Mutating a minibinder against a Plasmodiidae PPPDE peptidase

The target is a PPPDE peptidase from Plasmodiidae, or possibly one domain of it: MSSNFMKNTEINAKKKKFPYCVVFTYLPYLSTFVPIIGHVGICTSSGVIHDFSSSYTISVDDMAFGEPLKYWQLDKKHFPLSITDEFFDEAIFKADEEFSKSRHNLIMNNCHHHVCMALNNLNYKGKRNWTPFKLVLNLFLHGHFVS

The starting minibinder is: MPPRIRLRVRRNGPRFEFVRIDGRLYVRSLDSKSRLRPIDDPEGLEQFEDYLRRRLGPEDLEELVELARRVLR

Computed backbone of the complex, before any changes:
Amino acid sequence: MSSNFMKNTEINAKKKKFPYCVVFTYLPYLSTFVPIIGHVGICTSSGVIHDFSSSYTISVDDMAFGEPLKYWQLDKKHFPLSITDEFFDEAIFKADEEFSKSRHNLIMNNCHHHVCMALNNLNYKGKRNWTPFKLVLNLFLHGHFVS
Amino acid sequence: MPPRIRLRVRRNGPRFEFVRIDGRLYVRSLDSKSRLRPIDDPEGLEQFEDYLRRRLGPEDLEELVELARRVLR
Repeated sequence: MSSNFMKNTEINAKKKKFPYCVVFTYLPYLSTFVPIIGHVGICTSSGVIHDFSSSYTISVDDMAFGEPLKYWQLDKKHFPLSITDEFFDEAIFKADEEFSKSRHNLIMNNCHHHVCMALNNLNYKGKRNWTPFKLVLNLFLHGHFVS
Repeated sequence: MPPRIRLRVRRNGPRFEFVRIDGRLYVRSLDSKSRLRPIDDPEGLEQFEDYLRRRLGPEDLEELVELARRVLR
């Protein structure tokens, strides 16, 4: 039973712990002109950041372009009642496996697509059609700046 | 290009890269830019663990190896 899903949701920026979060940081140059577009990652139940950082490469607790500036913690109510931390983490690891075999492409296959695949694997909000646009919109609407 | 995971052990700690090449798992230190070492058999894994156990806690090391095995399976 998943009665202990999301029992510890404490954000600790000093220790780079962002449990169940999508995280965001600025890209050099591009974010100066379009600040809502940046680099993103998805964090495990234990708060460890995973990001598709370059072709064939997944970074773990070593986020590209620096430490997170914003986080969006996923909401427990948008998951099935039977979900577990193990299922949550496995959804991320499946996305990691797929993207570790992929070339990075700014338009078709980038860090946003990796996070979207994780959300699709989770069926977050009952959806399997997460896109970079929906991801960025949700970060804007629900995200918080790291203090 | 072979799939790889780059990871940092602790905040500001050492960085490692795990790479799967032709079904075998390898590791190297990114900080020292060391050569890839195989860790996909018991002897290779033990040597890798012995090397790092002197620098890391045993729990951190086991978590690193397991993560790499799960992601690069």

Nothing here has been measured at the bench, and the structures and the effects on binding are all computed predictions.

1. The P58A mutant's predicted binding to the target parallels that of the starting design. Binder position 58 lies in the second helix, and neither proline nor alanine makes a lasting contact with the target from there. Alanine frees the backbone from the proline ring, and elsewhere binder I5 comes to rest against target I58, but no net benefit follows. The starting design remains the current lead.

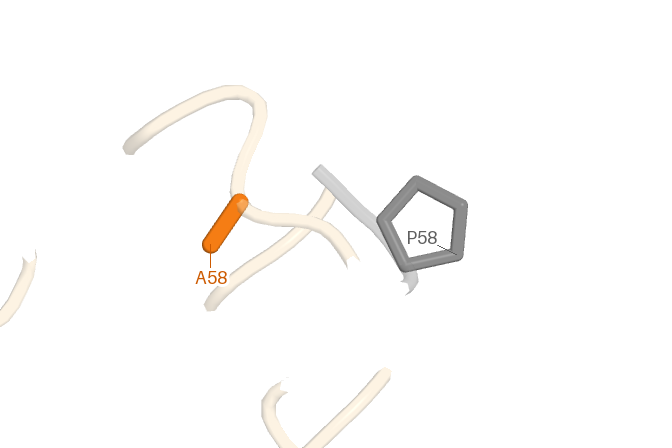
P58A, with the old binder superposed on the new pose and no target residue near enough to draw; close-ups show the old side chain in gray, the new one in orange and any target residues in blue. Throughout, dashed lines are the polar contacts of just the one model drawn; some don't hold up in repeat predictions, and the text doesn't count them.

2. L45K seems, in the prediction, to help binding. The site is in the binder's first helix, where neither leucine nor lysine steadily touches the target. The differences appear elsewhere: binder R11 gains a hydrogen bond to the backbone of target A13, and binder R73 settles against target E97, its salt-bridge partner in the starting design. Trading a hydrophobic side chain for a charged one may adjust how the binder presents those residues, though that is only an inference. L45K is kept, and this mutant becomes the current lead.

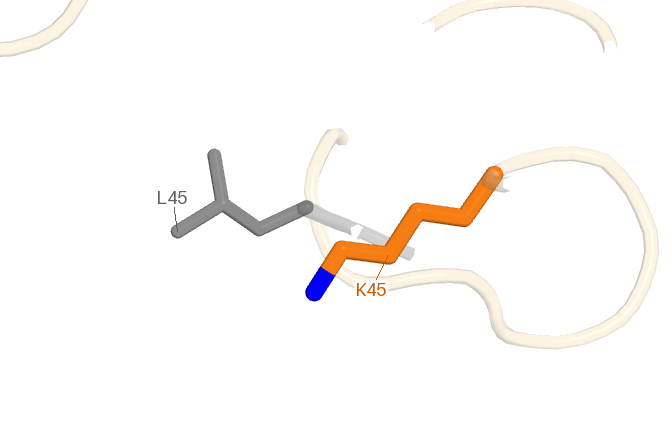
L45K, with the old binder superposed on the new pose and no target residue close enough to show.

3. R70S is likely a setback for predicted binding. In the current lead, R70 reaches from the binder's second helix to form a salt bridge with E90 on a target helix. Serine is short and uncharged, and it only grazes target F93. Binder V71 also comes away from that ring, while binder R11 loses its hydrogen bond to target A13 and its contact with target K14. The cost could lie in the missing charge, the missing length or those secondary losses, and this mutant alone cannot separate them. Arginine stays.

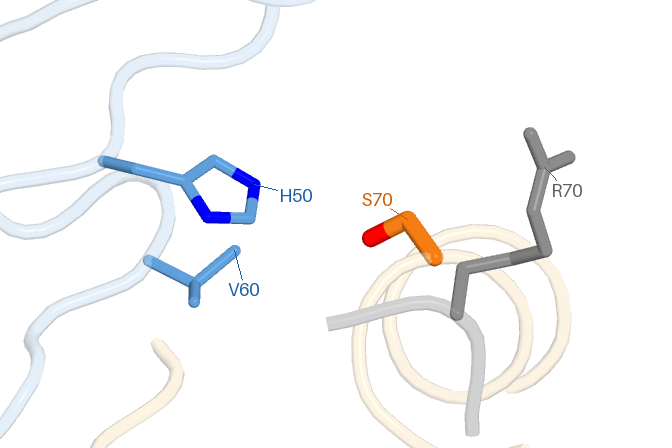
R70S with target H50 and V60, the old binder overlaid on the new pose.

4. The R15M mutant is predicted to leave this binder far less able to bind the target. R15, on the binder's second strand, lies against target D62 and forms a salt bridge with it. Methionine still touches the aspartate but has no charge to offer it, which suggests that the ion pair is the valuable part of the contact. Binder R11 again lets go of target A13 and K14, which may add to the damage, and a new contact between binder I5 and target I58 does not make up for it. The mutation is dropped.

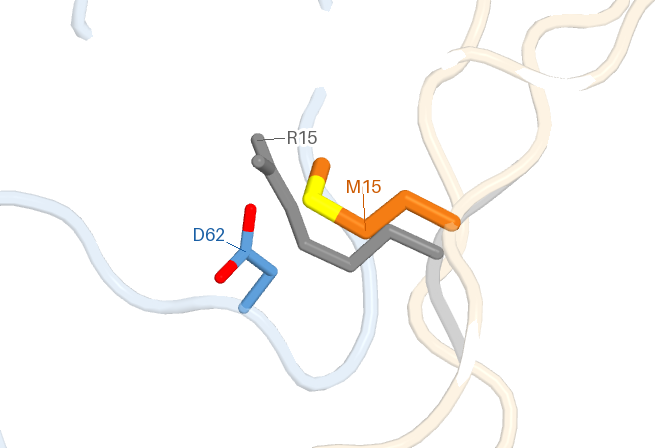
R15M beside target D62.

5. With R70K, modelled binding is on a par with the current lead. The lysine gives up the salt bridge to target E90 and lies against target F93, while binder V71 loses its own contact with that ring. Serine also lost the bridge and the V71 contact, so those losses alone cannot explain why it fared worse. A reasonable reading is that this position suits a long, positively charged side chain, whose methylenes can cover the aromatic ring even without an ion pair at the tip. The current lead keeps R70.

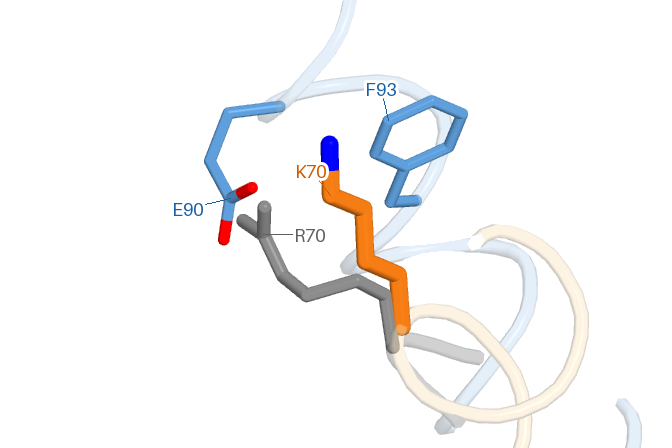
R70K with target E90 and F93.

6. The prediction for L67F is that it hurts binding. L67, in the binder's second helix, sits on a hydrophobic patch formed by target V60 and F93. Phenylalanine keeps those neighbors and also reaches target H50, but binder I5 loses touch with target V60, and binder R11 loses its hydrogen bond to target A13. The larger, stiffer ring probably crowds a spot that leucine already fills well, disturbing the packing around it. Leucine is retained.

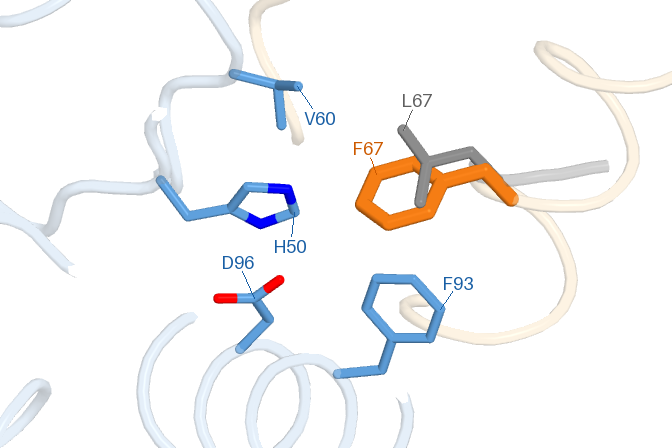
L67F among target H50, V60, F93 and D96.

7. R4K+R70N is expected to be a major setback. In the current lead, R4 in the binder's N-terminal loop makes backbone hydrogen bonds with target Y56 and I58 and leans on target T57, while binder R70 pairs with target E90. The double mutant cannot be placed reliably on the target, so there are no new contacts to read. Lysine could in principle keep the backbone bonds, and asparagine is short and neutral like the serine tried earlier, which casts suspicion on R70N. Neither mutation is tested alone, however, and both are discarded.

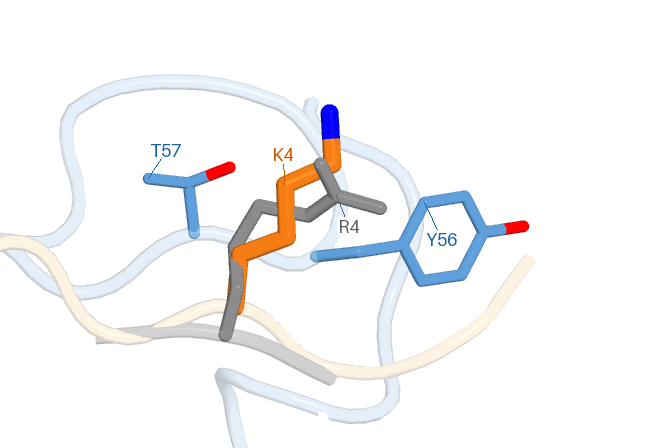
R4K, from the R4K+R70N mutant, with target Y56 and T57.

8. The I5R mutant is predicted to leave this binder far better able to bind the target. I5, in the binder's N-terminal loop, rests on the hydrophobic target V60. Arginine goes somewhere else, hydrogen bonding to target S100 and lying along target S100 and K101, despite the like charge of the lysine. The pose shifts with it. Binder P3 leaves target S100 and replaces binder M1 against target Y56, the backbone hydrogen bond to that tyrosine passes from binder R4 to R6, and binder L7 picks up target I58. In effect, the binder's first strand slides by two residues along the target strand, a step that keeps alternating side chains on their original faces. Arginine plausibly favors this register because it is poorly suited to the valine and well suited to the polar helix surface, so the gain may belong to the whole rearrangement. The current lead now carries I5R+L45K.

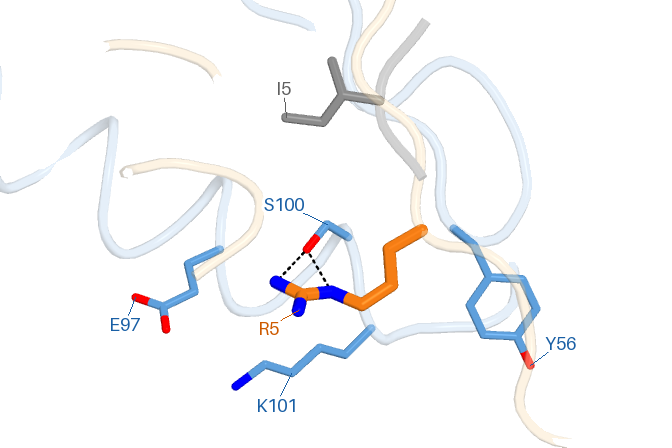
I5R with target Y56, E97, S100 and K101, the old binder overlaid on the new pose.

9. The R4E mutant's computed binding matches that of the current lead. In the shifted pose, binder residue 4 only brushes target Y56, whether it is arginine or glutamate, which probably explains why a full charge reversal is tolerated. Elsewhere there is a small exchange: binder V71 meets target F93 and binder R73 bridges to target E90, while binder L7 leaves target I58 and binder R70 loses the salt bridge it makes to target E97 in this pose. The exchange appears to be an even one, and R4E is not carried forward.

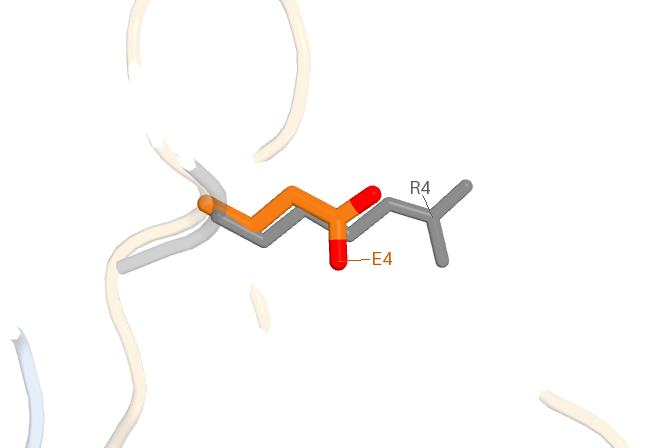
R4E, with no target residue within drawing distance.

10. E43P seems not to matter for predicted binding. The position is in the binder's first helix and has no persistent contact with the target before or after. Proline often damages a helix, but it is more easily accepted near the N-terminal end, which may be the situation here. Binder R73 sits less closely against target E97, with no evident cost. The current lead is unchanged.

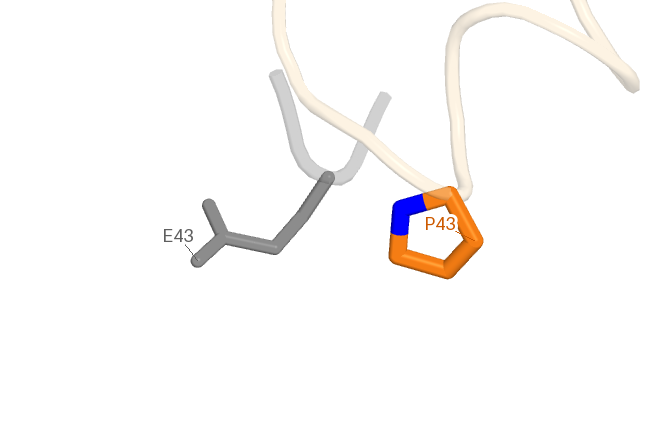
E43P, with no target residue near enough to appear.

11. P58A, now made on the I5R+L45K background, is likely a wash in the prediction. Neither residue engages the target from this spot in the binder's second helix, and the rest of the interface stays as it is. The mutation is thus neutral both before and after the change of register, suggesting that binding depends little on this proline. It is again left out.

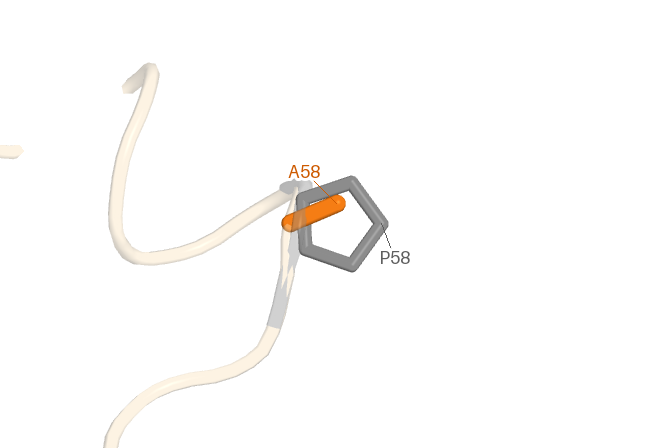
P58A in the I5R+L45K background, with no target residue close enough to draw.

12. The R73Y mutant is expected to leave this binder much less able to bind the target. R73 is the binder's last residue, just beyond the second helix, and it lies against target E97 and forms a salt bridge with it. Tyrosine finds no stable partner on the target, and the pose shifts. A neutral aromatic ring is a poor substitute for a guanidinium beside a carboxylate, and the size of the loss suggests that this arginine helps fix the binder's C-terminal end against the acidic target helix. R73 is kept.

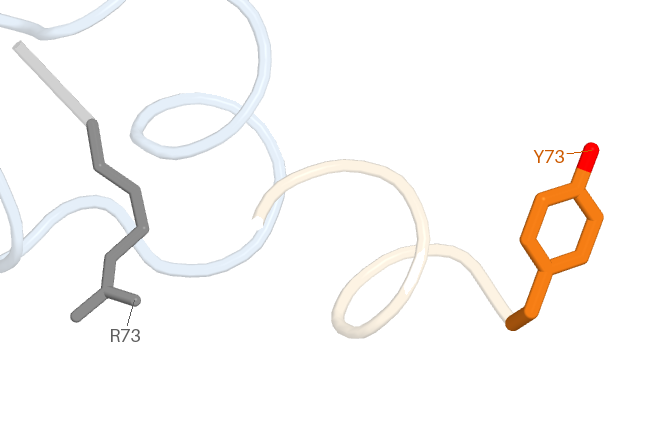
R73Y, with the old binder superposed on the new pose and no target residue in drawing range.

13. The R10E mutant's predicted binding is level with the current lead. Since the change of register, R10 on the binder's first strand occupies the place first held by binder R8: it makes a backbone hydrogen bond with target V60 and a salt bridge with target D62, close to the like charge of target K16. Glutamate reverses the arrangement, pairing with the lysine while sitting against the aspartate, and the backbone bond is lost. The same exchange seen with R4E recurs at binder L7, R70, V71 and R73. With opposite target charges flanking the site, either side chain meets both attraction and repulsion, which may be why the result is even. The mutation is not adopted.

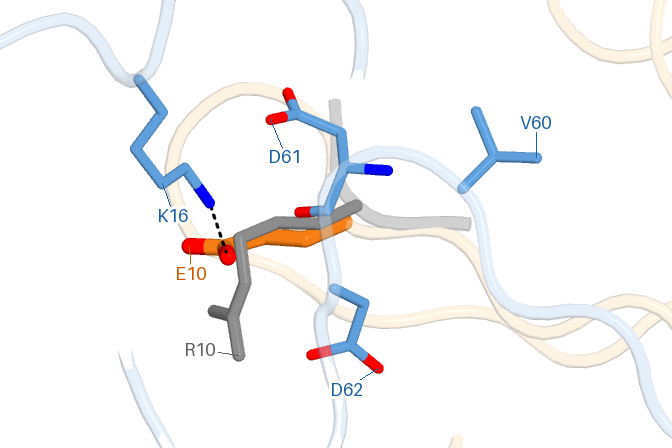
R10E with target K16, V60, D61 and D62.

14. L7M appears to make no difference to modelled binding. L7 projects from the binder's first strand onto target I58 and V60. Methionine holds on to the valine but not the isoleucine. Meanwhile binder V71 gains target F93, binder R73 gains a salt bridge to target E90, and binder R70 loses its bridge to target E97. A flexible hydrophobic side chain of similar size seems to serve about as well as leucine, and the current lead stays as it is.

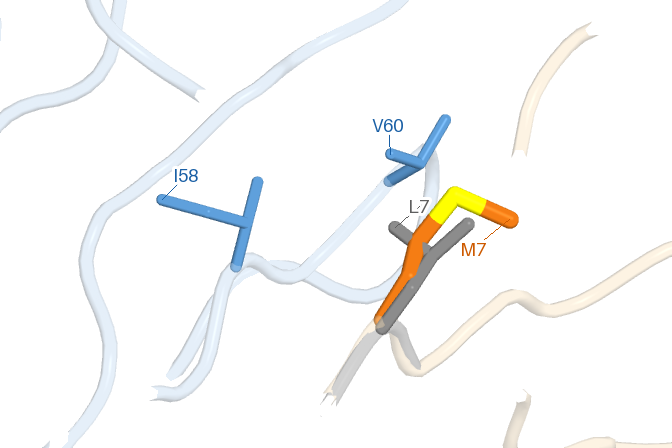
L7M with target I58 and V60.

15. L7F+R73H is, by prediction, a severe setback. The mutations replace the binder leucine that covers target I58 and V60 and the binder arginine that pairs with target E97, and no trustworthy bound arrangement emerges. Phenylalanine may be too bulky for the space against the target strand, while histidine is shorter than arginine and mostly uncharged at neutral pH. R73Y shows that a change at position 73 can be very costly by itself, so this result does not establish how phenylalanine alone would fare at position 7. Neither mutation is kept.

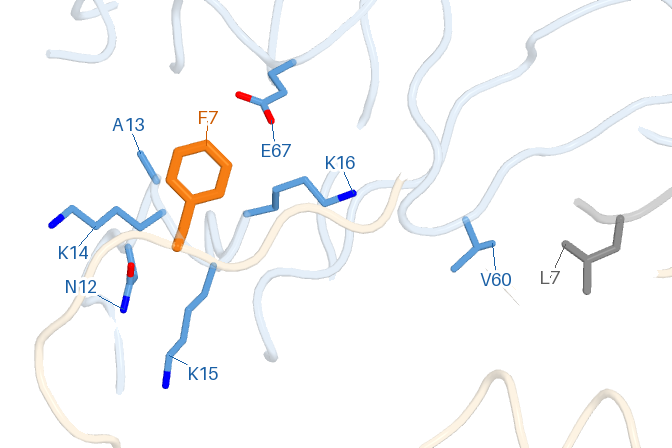
L7F, with the double mutant laid onto the earlier design's pose, shown with target N12 through K16, V60 and E67.

16. The L7R mutant is predicted to leave this binder far less able to bind the target. Its position on the target is too uncertain for contacts to be assigned, so the explanation has to come from the leucine's surroundings. Against target I58 and V60, an arginine would have to shed water with little polar compensation. Together with the tolerance for methionine, this points to a need for a hydrophobic side chain at binder position 7. I5R also put arginine in place of a residue touching target V60, but there the binder found another register, and no such alternative is evident here. Leucine stays.

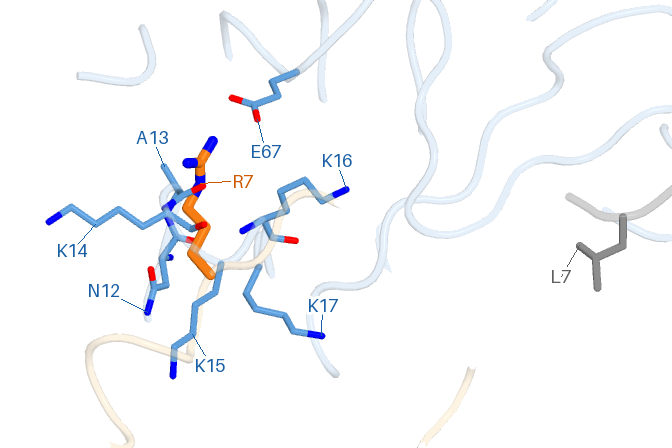
L7R, with the mutant laid onto the earlier design's pose, shown with target N12 through K17 and E67.

17. The P14M+P42A mutant outperforms the current lead in predicted binding. Position 14 is in the binder's second strand and position 42 in its first helix, and neither holds a contact with the target before or after. Binder V71 gains target F93 and binder R73 bridges to target E90, while binder L7 loses target I58 and binder R70 loses its bridge to target E97. That same exchange accompanies the neutral R4E, R10E and L7M, so the contacts do not explain the gain. Replacing prolines restores backbone amide hydrogens and might ease the binder's fold, but the credit cannot be assigned to either mutation. Both are carried forward.

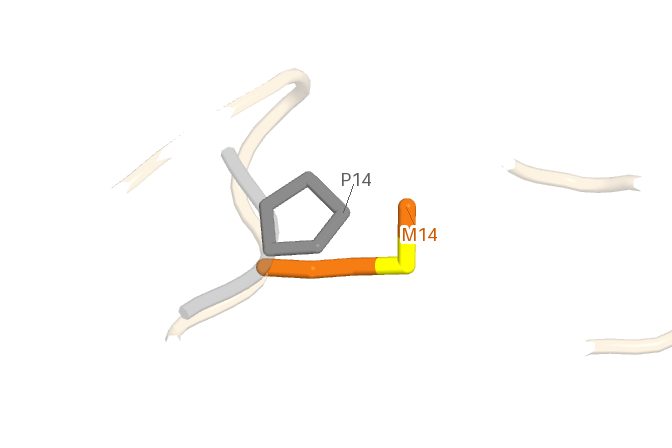
P14M, from the P14M+P42A mutant, with no target residue near enough to show.

The best design overall is I5R+P14M+P42A+L45K, which has a confidently modelled interface and is predicted to bind far better than the starting design. Its sequence is: MPPRRRLRVRRNGMRFEFVRIDGRLYVRSLDSKSRLRPIDDAEGKEQFEDYLRRRLGPEDLEELVELARRVLR

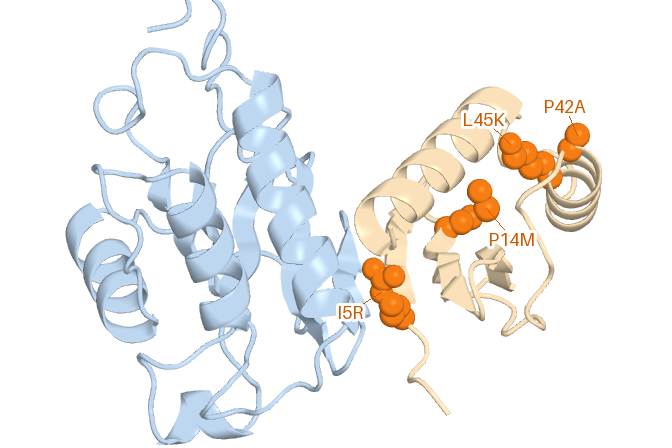
The whole final complex, with the target in pale blue, the binder in pale orange and the side chains changed by I5R+P14M+P42A+L45K as orange spheres.

What the predictions favor against this target is a binder strand paired backbone to backbone with target Y56, I58 and V60, through binder R6, R8 and R10. Arginine at binder position 5 appears to set that register and reaches target S100 and K101. Beside the paired strands, binder L7, V9, L67 and V71 cover the hydrophobic patch of target I58, V60 and F93. Moderately sized nonpolar side chains suit this patch: leucine or methionine at position 7, and leucine in preference to phenylalanine at 67.

Around the patch, the predictions favor long, positive side chains facing the target's acids: binder R15 for target D62, binder R73 for target E97 and E90, and arginine or lysine at binder position 70, near target E90 and F93. Binder positions 4 and 10 accept either charge in the final register, and changes away from the interface can help, as L45K and P14M+P42A do, for reasons that remain uncertain. The things to avoid are arginine at binder position 7, extra bulk at 67, a short neutral residue at 70, and the loss of positive charge at 15 or 73.